# Mutating a nanobody against a Bacillus YopX domain protein

Target, the Bacillus YopX protein domain-containing protein: MREVEIKFRGKPIEDYGDTKWFYGNAVINYEDKLAYIEAVGQGFVLVEWETIGQFTGFTDSYSNESYEGDIVEYGGWFYIIKWDEEETGFYMHDKNNYEDDHLRMIDISVGEIMDNIYDNQNLIK

Starting nanobody, numbered sequentially along the chain: QVQLQESGGGLVQPGGSLRLSCAASGSISSFLTLGWYRQDPGKGRELVALIIRDGSTNYAGSVKGRFTISRDNAKNTVYLEMSSLKPEDTAVYYCNAVRRSSARSLTLFWGQGTQVTVSS

Folding the sequences together gives this model.
Amino acid sequence: MREVEIKFRGKPIEDYGDTKWFYGNAVINYEDKLAYIEAVGQGFVLVEWETIGQFTGFTDSYSNESYEGDIVEYGGWFYIIKWDEEETGFYMHDKNNYEDDHLRMIDISVGEIMDNIYDNQNLIK
Amino acid sequence: QVQLQESGGGLVQPGGSLRLSCAASGSISSFLTLGWYRQDPGKGRELVALIIRDGSTNYAGSVKGRFTISRDNAKNTVYLEMSSLKPEDTAVYYCNAVRRSSARSLTLFWGQGTQVTVSS
């Protein structure tokens, strides 16, 4: 087993008041695009398929755990955590520059998670 | 529009057994998941048993080994067999079904609930 903890998050389809995200193990059916998150203290929660994201194994400068789809501020710029299918790894994607300035996940250690693409599309265009 | 109606709840002593039934007004074979939730007054609903269209099942840790979910597509009915019941299993139990309504949307259907009370 890889050293990195395998866990996921998702936004619930039902309304859970102030809780907008659930974290834990995932029950996923790819054929039907169906997902539940098994959250501590809540059990299985049906979540929006498009919001499912994996823990990357890295934390930001404040020790916050980063997930696929997070928006990270680094050096005054915003990056989106994405999965690279060809290189089979997470990276910090920069769509706002003409140069190829994508960052490695290790650089998040001096960055800050600001939001994610599902809660605030206006931070990224 | 699918309607779900639970039955089989009641008063039972600790260690006892109950079988809940959930009758659907239409075919259950097309639902992505069928499940049983339970709810104490003033609390949110907790999923206790889930059966997915591929036949796989999932259970809350608190009921594993004691509860069994099953389906009978010919009768359009979902069952929850509950054994070794404990006072903490006391709740209103709700049947739930999930269907895809569009490429990006799911629709959830809920029953009205049936009371299970486990008391000595």
């Amino acid at each position: 087993m890889r050293e990195v903890e395998i866990k996921f998050r998702g936004k619930p389809i039902e309304d859970y008041g102030d809780t907008k995200w659930f974290y834990g193990n995932a029950v996923i059916n790819y054929e039907d695009k169906l997902a539940y998150i098994e959250a501590v203290g809540q059990g299985f929660v049906l979540v929006e398929w498009e919001t499912i994201g994996q823990f990357t194994g890295f934390t930001d400068s404040y020790s916050n755990e980063s997930y696929e789809g997070d928006i990270v501020e680094y050096g005054g710029w915003f990056y989106i955590i994405k999965w690279d299918e060809e290189e089979t790894g997470f990276y910090m994607h920069d769509k706002n520059n003409y140069e190829d300035d994508h960052l490695r996940m290790i650089d998040i250690s001096v960055g800050e998670i600001m939001d994610n693409i599902y809660d605030n599309q206006n931070l990224i265009k | 529009q699918v309607q779900l109606q639970e039955s089989g709840g009641g008063l039972v002593q600790p260690g006892g057994s109950l079988r809940l039934s959930c009758a659907a007004s239409g075919s259950i074979s097309s639902f992505l998941t069928l499940g049983w939730y339970r709810q104490d007054p003033g609390k949110g609903r907790e999923l206790v048993a889930l059966i997915i269209r591929d036949g796989s099942t999932n259970y809350a840790g608190s009921v594993k080994g004691r509860f069994t979910i099953s389906r009978d597509n010919a009768k359009n009915t979902v069952y929850l067999e509950m054994s070794s019941l404990k006072p903490e299993d006391t709740a209103v139990y709700y049947c739930n079904a999930v269907r895809r309504s569009s490429a990006r949307s799911l629709t959830l259907f809920w029953g009205q609930g049936t009371q299970v009370t486990v008391s000595s």

All structures and effects here came from comparing computer predictions, and none was measured.

1. Introducing L50R+N58S gave far looser predicted binding. In the binder's CDR2, Leu50 had rested against target Tyr36, and Asn58 against target Val27 and Phe44. The variant had no reliable pose, but a charged arginine and a short serine were plausibly poor partners for this largely nonpolar patch.

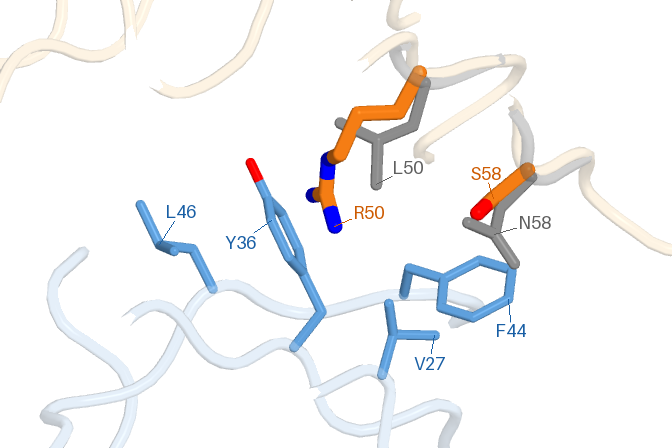
L50R+N58S, laid onto the earlier pose near target Val27, Tyr36 and Phe44, with old side chains gray, new ones orange and target residues blue. Throughout, dashed lines are the polar contacts of just the one model drawn; the text follows the consensus of the predictions, so the two can differ.

2. The variant L32V+D54K was classed as strongly affinity-reducing in the prediction. Binder Leu32, in CDR1, had packed against target Asp32 and Leu34, while binder Asp54 only grazed target Asn29. Valine shortened one side chain and lysine reversed the other's charge, but with no dependable pose neither could be singled out.

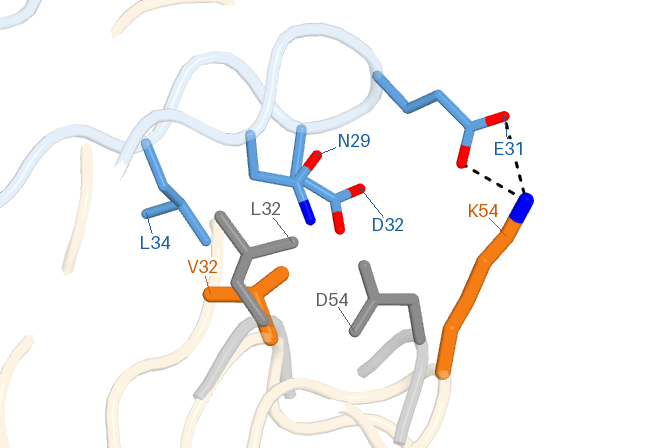
L32V+D54K with target Asn29, Asp32 and Leu34.

3. With L50K+I52V, the nanobody was expected to bind much more weakly than the baseline, and its placement was uncertain. Binder Leu50 and Ile52 had covered target Tyr36 and Leu34, respectively. Adding a charge while trimming the neighboring side chain may have spoiled that hydrophobic cover.

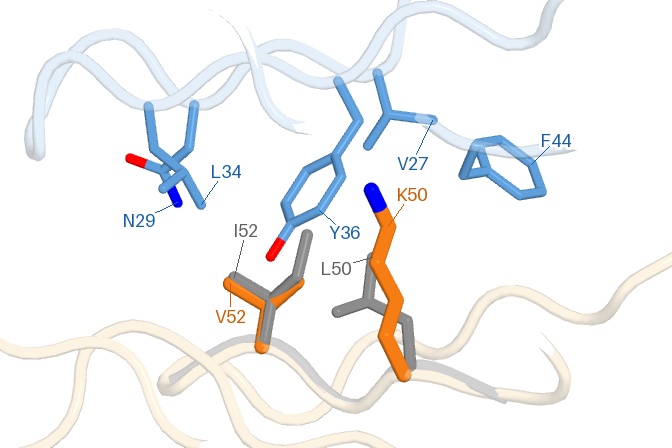
L50K+I52V, laid onto the earlier pose beside target Leu34 and Tyr36.

4. N58P+L108D led to far looser modelled binding, again without a trustworthy pose. Binder Leu108, in CDR3, had lain against target Glu14 and Leu46, where aspartate would face a like charge and a greasy side chain. Proline at binder position 58 could also have distorted the backbone near target Phe44.

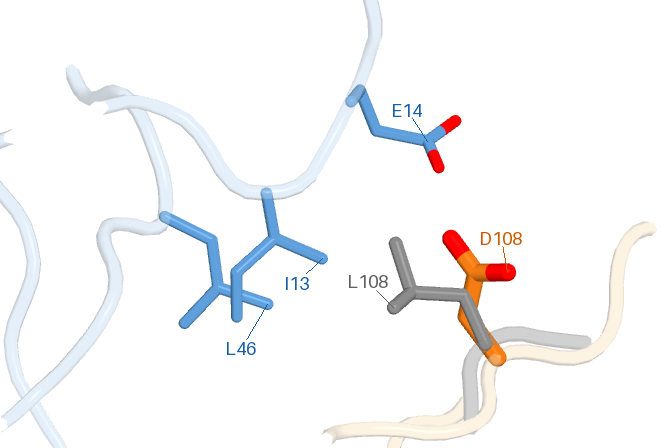
L108D, laid onto the earlier pose near target Ile13, Glu14 and Leu46.

5. R53S+L108I was predicted to be affinity-reducing. The salt bridge from binder Arg53 in CDR2 to target Asp32 became a hydrogen bond from serine. Binder Ile108 kept leucine's contacts and added target Ile13. Elsewhere, binder Trp110 gained a hydrogen bond to target Glu14, while binder Leu47 left target Tyr36. The lost charge pair may have outweighed the gains.

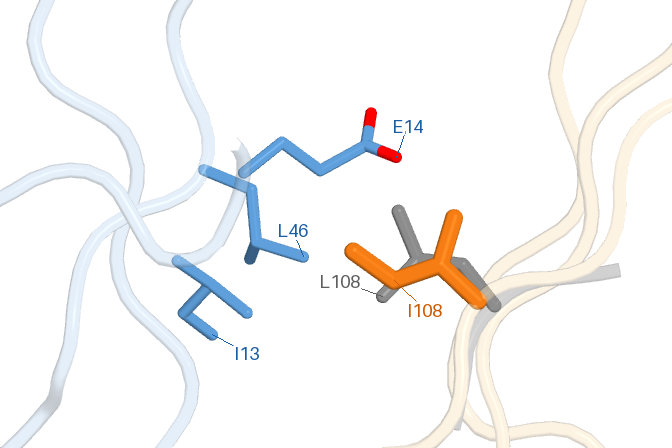
L108I with target Ile13, Glu14 and Leu46.

6. The L50I+N58D binder was computed to bind far more weakly than the baseline. No convincing pose emerged. Isoleucine kept binder position 50 hydrophobic but branched closer to the backbone, perhaps fitting target Tyr36 poorly, and aspartate brought a charge to where Asn58 had met target Val27 and Phe44.

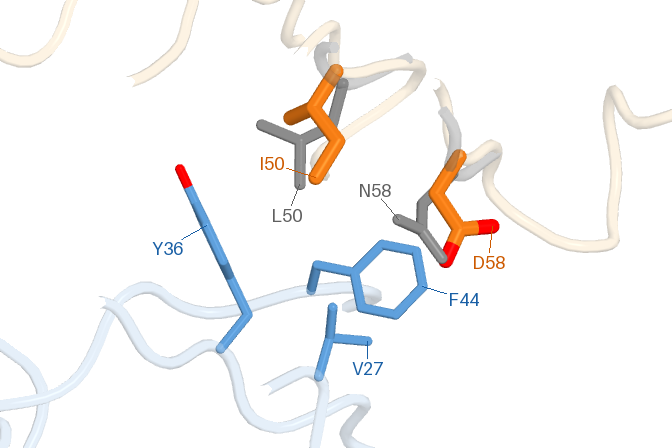
N58D+L50I with target Val27, Tyr36 and Phe44.

7. Introducing R53P+Y59H loosened predicted binding greatly and left the pose unresolved. Binder Tyr59 had only brushed target Phe44, so the likelier cause was proline, which could not replace Arg53's salt bridge to target Asp32 and may have constrained CDR2.

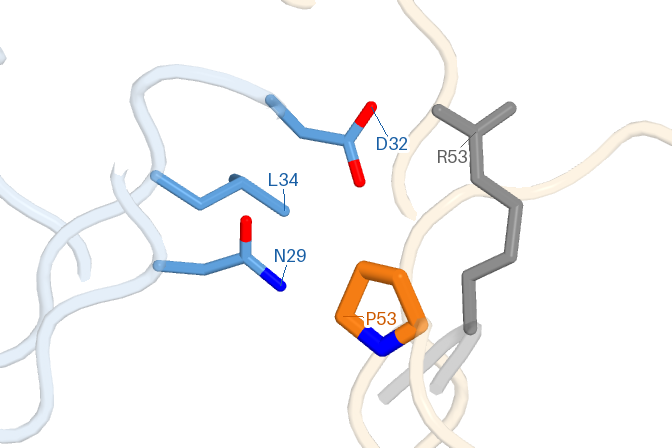
R53P with target Asn29, Asp32 and Leu34.

8. For L50Y+R100W, the computed verdict was strongly affinity-reducing. Binder Arg100, in CDR3, had hydrogen-bonded to the backbone of target Asp32 and Lys33, and binder Leu50 had sat on target Tyr36. The bulky rings might have crowded these sites, though no reliable pose was available to show it.

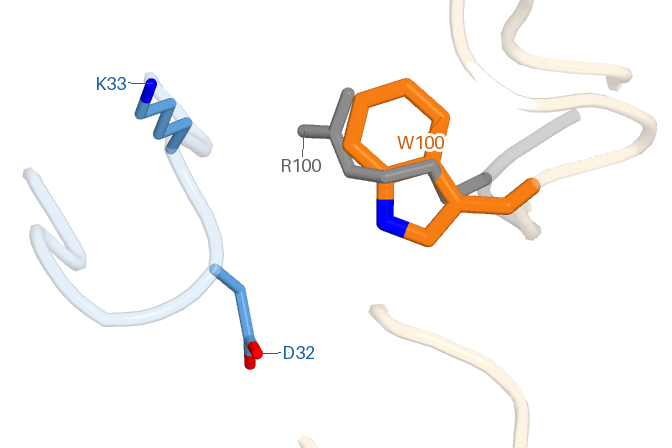
R100W, laid onto the earlier pose beside target Asp32 and Lys33.

9. N58L+R104I was predicted to bind more strongly, and it became the baseline. Binder Leu58 packed on target Phe44, though it lacked asparagine's contact with target Val27. Binder position 104, in CDR3, scarcely reached target Glu50 before or after. Leucine plausibly suited the aromatic ring better, but the contacts did not fully explain the gain: binder Thr33 lost its hydrogen bond and packing with target Tyr36, and binder Leu47 also left that ring.

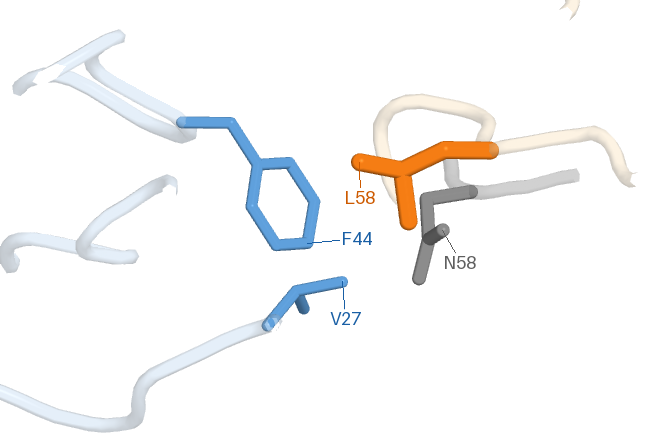
N58L with target Val27 and Phe44.

10. Adding I52T+L58V gave looser predicted binding. Binder Ile52, by now only skimming target Asn29, Asp32 and Leu34, became a threonine with no lasting contact. Binder Val58 still met target Phe44, and binder Val98 gained packing on target Leu46. The smaller CDR2 side chains probably covered the target less well.

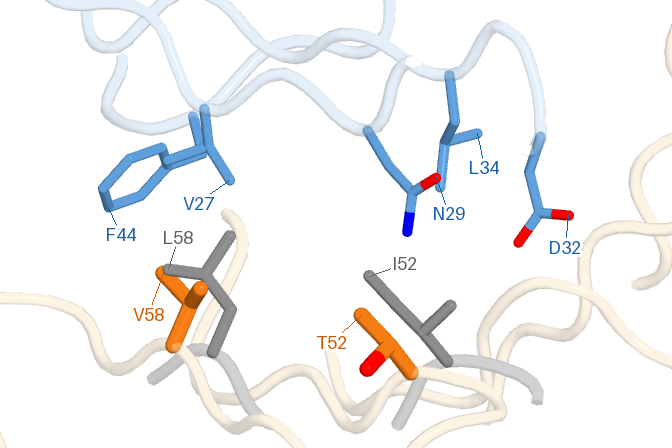
L58V+I52T with target Val27, Leu34 and Phe44.

11. R53S+R100G was classed as strongly affinity-reducing by prediction. Binder Ser53 again offered target Asp32 a hydrogen bond in place of a salt bridge, and Gly100 lost the bonds to the backbone of target Asp32 and Lys33. The backbone hydrogen bond between binder Arg45 and target Gln42 also disappeared. Removing both arginines probably left this target loop poorly anchored.

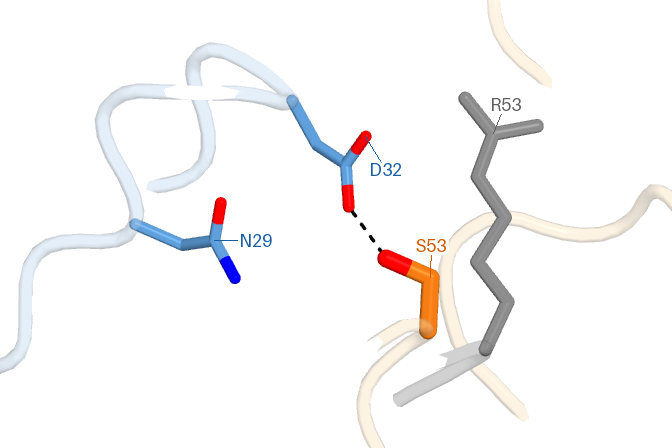
R53S with target Asn29 and Asp32.

12. L50G+R100Y was expected to bind about as strongly as the baseline, which was retained. Binder Tyr100 preserved the hydrogen bonds to the backbone of target Asp32 and Lys33. Gly50 gave up target Tyr36, but binder Leu58 packed there and binder Thr33 regained its hydrogen bond. Binder Ile52 settled on target Leu34, while binder Leu106 left target Leu46. Neighbors apparently compensated for the missing leucine.

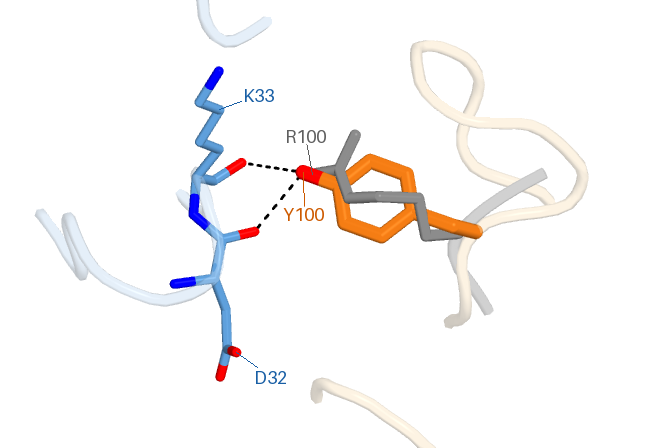
R100Y with target Asp32 and Lys33.

13. Introducing T33A+I52M tightened predicted binding, and both mutations were carried forward. Binder Met52 packed against target Leu34 and Tyr36, where isoleucine had made only glancing contact nearby. Binder position 33, in CDR1, stayed marginal. Binder Val98 gained target Leu46, while binder Leu32 lost target Leu34. Methionine's flexible reach was a plausible explanation, although alanine may have helped make room.

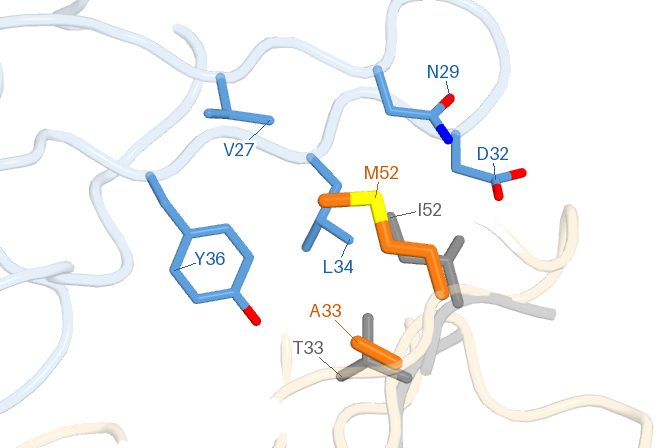
I52M+T33A with target Leu34 and Tyr36.

14. L50G+R53W was modelled as strongly affinity-reducing. The pose shifted, with binder Trp53 lying on target Gly43 and Phe44, and the salt bridge to target Asp32 gone. Binder Gly50 made no stable contact, and Met52 lost target Tyr36. Since glycine had been tolerated in variant 12, suspicion fell on replacing Arg53, though the background differed.

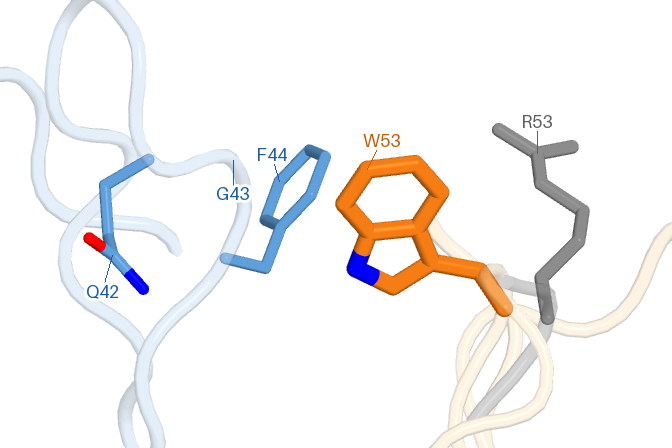
R53W near target Gln42, Gly43 and Phe44, with the old binder laid onto the new pose.

15. The A33V+L58K binder was predicted to bind far more weakly than the baseline. Binder Val33 made fuller contact with target Leu34 and Tyr36, and Lys58 touched target Val27 and Phe44, as leucine did in this baseline. The contacts alone did not explain the drop; burying lysine's charge or crowding at position 33 might have.

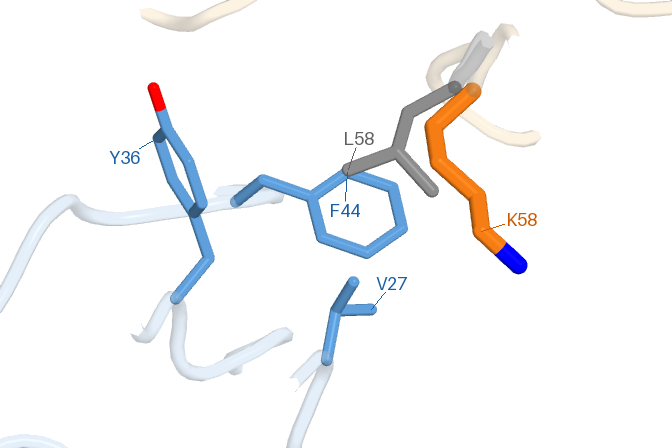
L58K with target Val27, Tyr36 and Phe44.

16. With L50Y+L108I, computed binding was much looser. Binder Tyr50 still lay on target Tyr36, Ile108 added target Ile13 to its contacts, and binder Asp54 gained a hydrogen bond to target Asn29. These contacts gave no clear reason, but each mutation had appeared in an earlier unfavorable pair, suggesting a poorer fit than leucine.

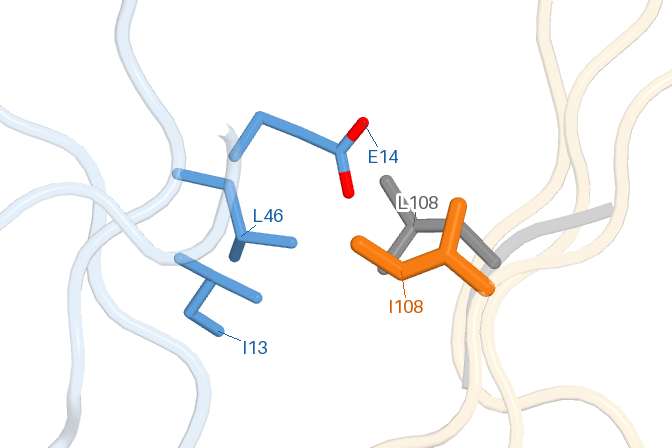
L108I with target Ile13, Glu14 and Leu46.

The best design was variant 13, carrying T33A+I52M+N58L+R104I. It was predicted to bind far better than the starting nanobody, with a moderately confident interface.

Final sequence: QVQLQESGGGLVQPGGSLRLSCAASGSISSFLALGWYRQDPGKGRELVALIMRDGSTLYAGSVKGRFTISRDNAKNTVYLEMSSLKPEDTAVYYCNAVRRSSAISLTLFWGQGTQVTVSS

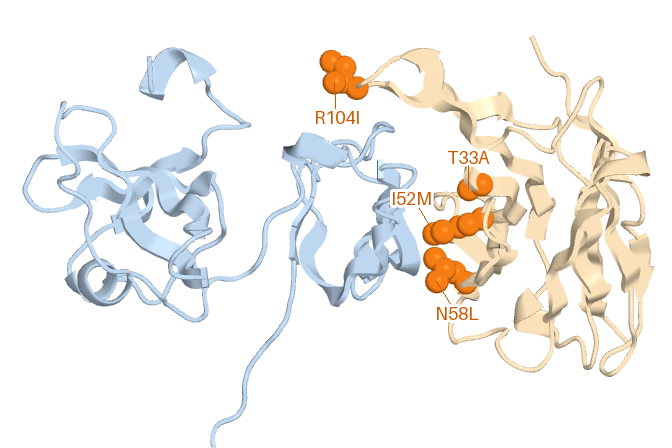
The final complex, with the target pale blue, the binder pale orange and side chains that differ from the start as orange spheres.

The predictions favored hydrophobic cover for the target's strands: binder Met52 on target Leu34 and Tyr36, Leu50 on target Tyr36, Leu58 on target Val27 and Phe44, and framework Leu47 on target Phe44. Binder Val98, Leu106 and Leu108 surrounded target Leu46, with the leucines extending to target Ile13 and Glu14.

At the target's Asp32 loop, they favored binder Arg53 for the salt bridge, Leu32 for packing, and a long hydrogen-bond donor at position 100, either arginine or, in one combination, tyrosine. Framework Arg45 and Trp110 added hydrogen bonds to target Gln42 and Glu14.

The predictions argued against replacing binder Arg53, placing charges at binder positions 50, 58 or 108, introducing proline into CDR2, and using tyrosine at 50 or isoleucine at 108. Because mutations always came in pairs, these preferences remained inferences about each position.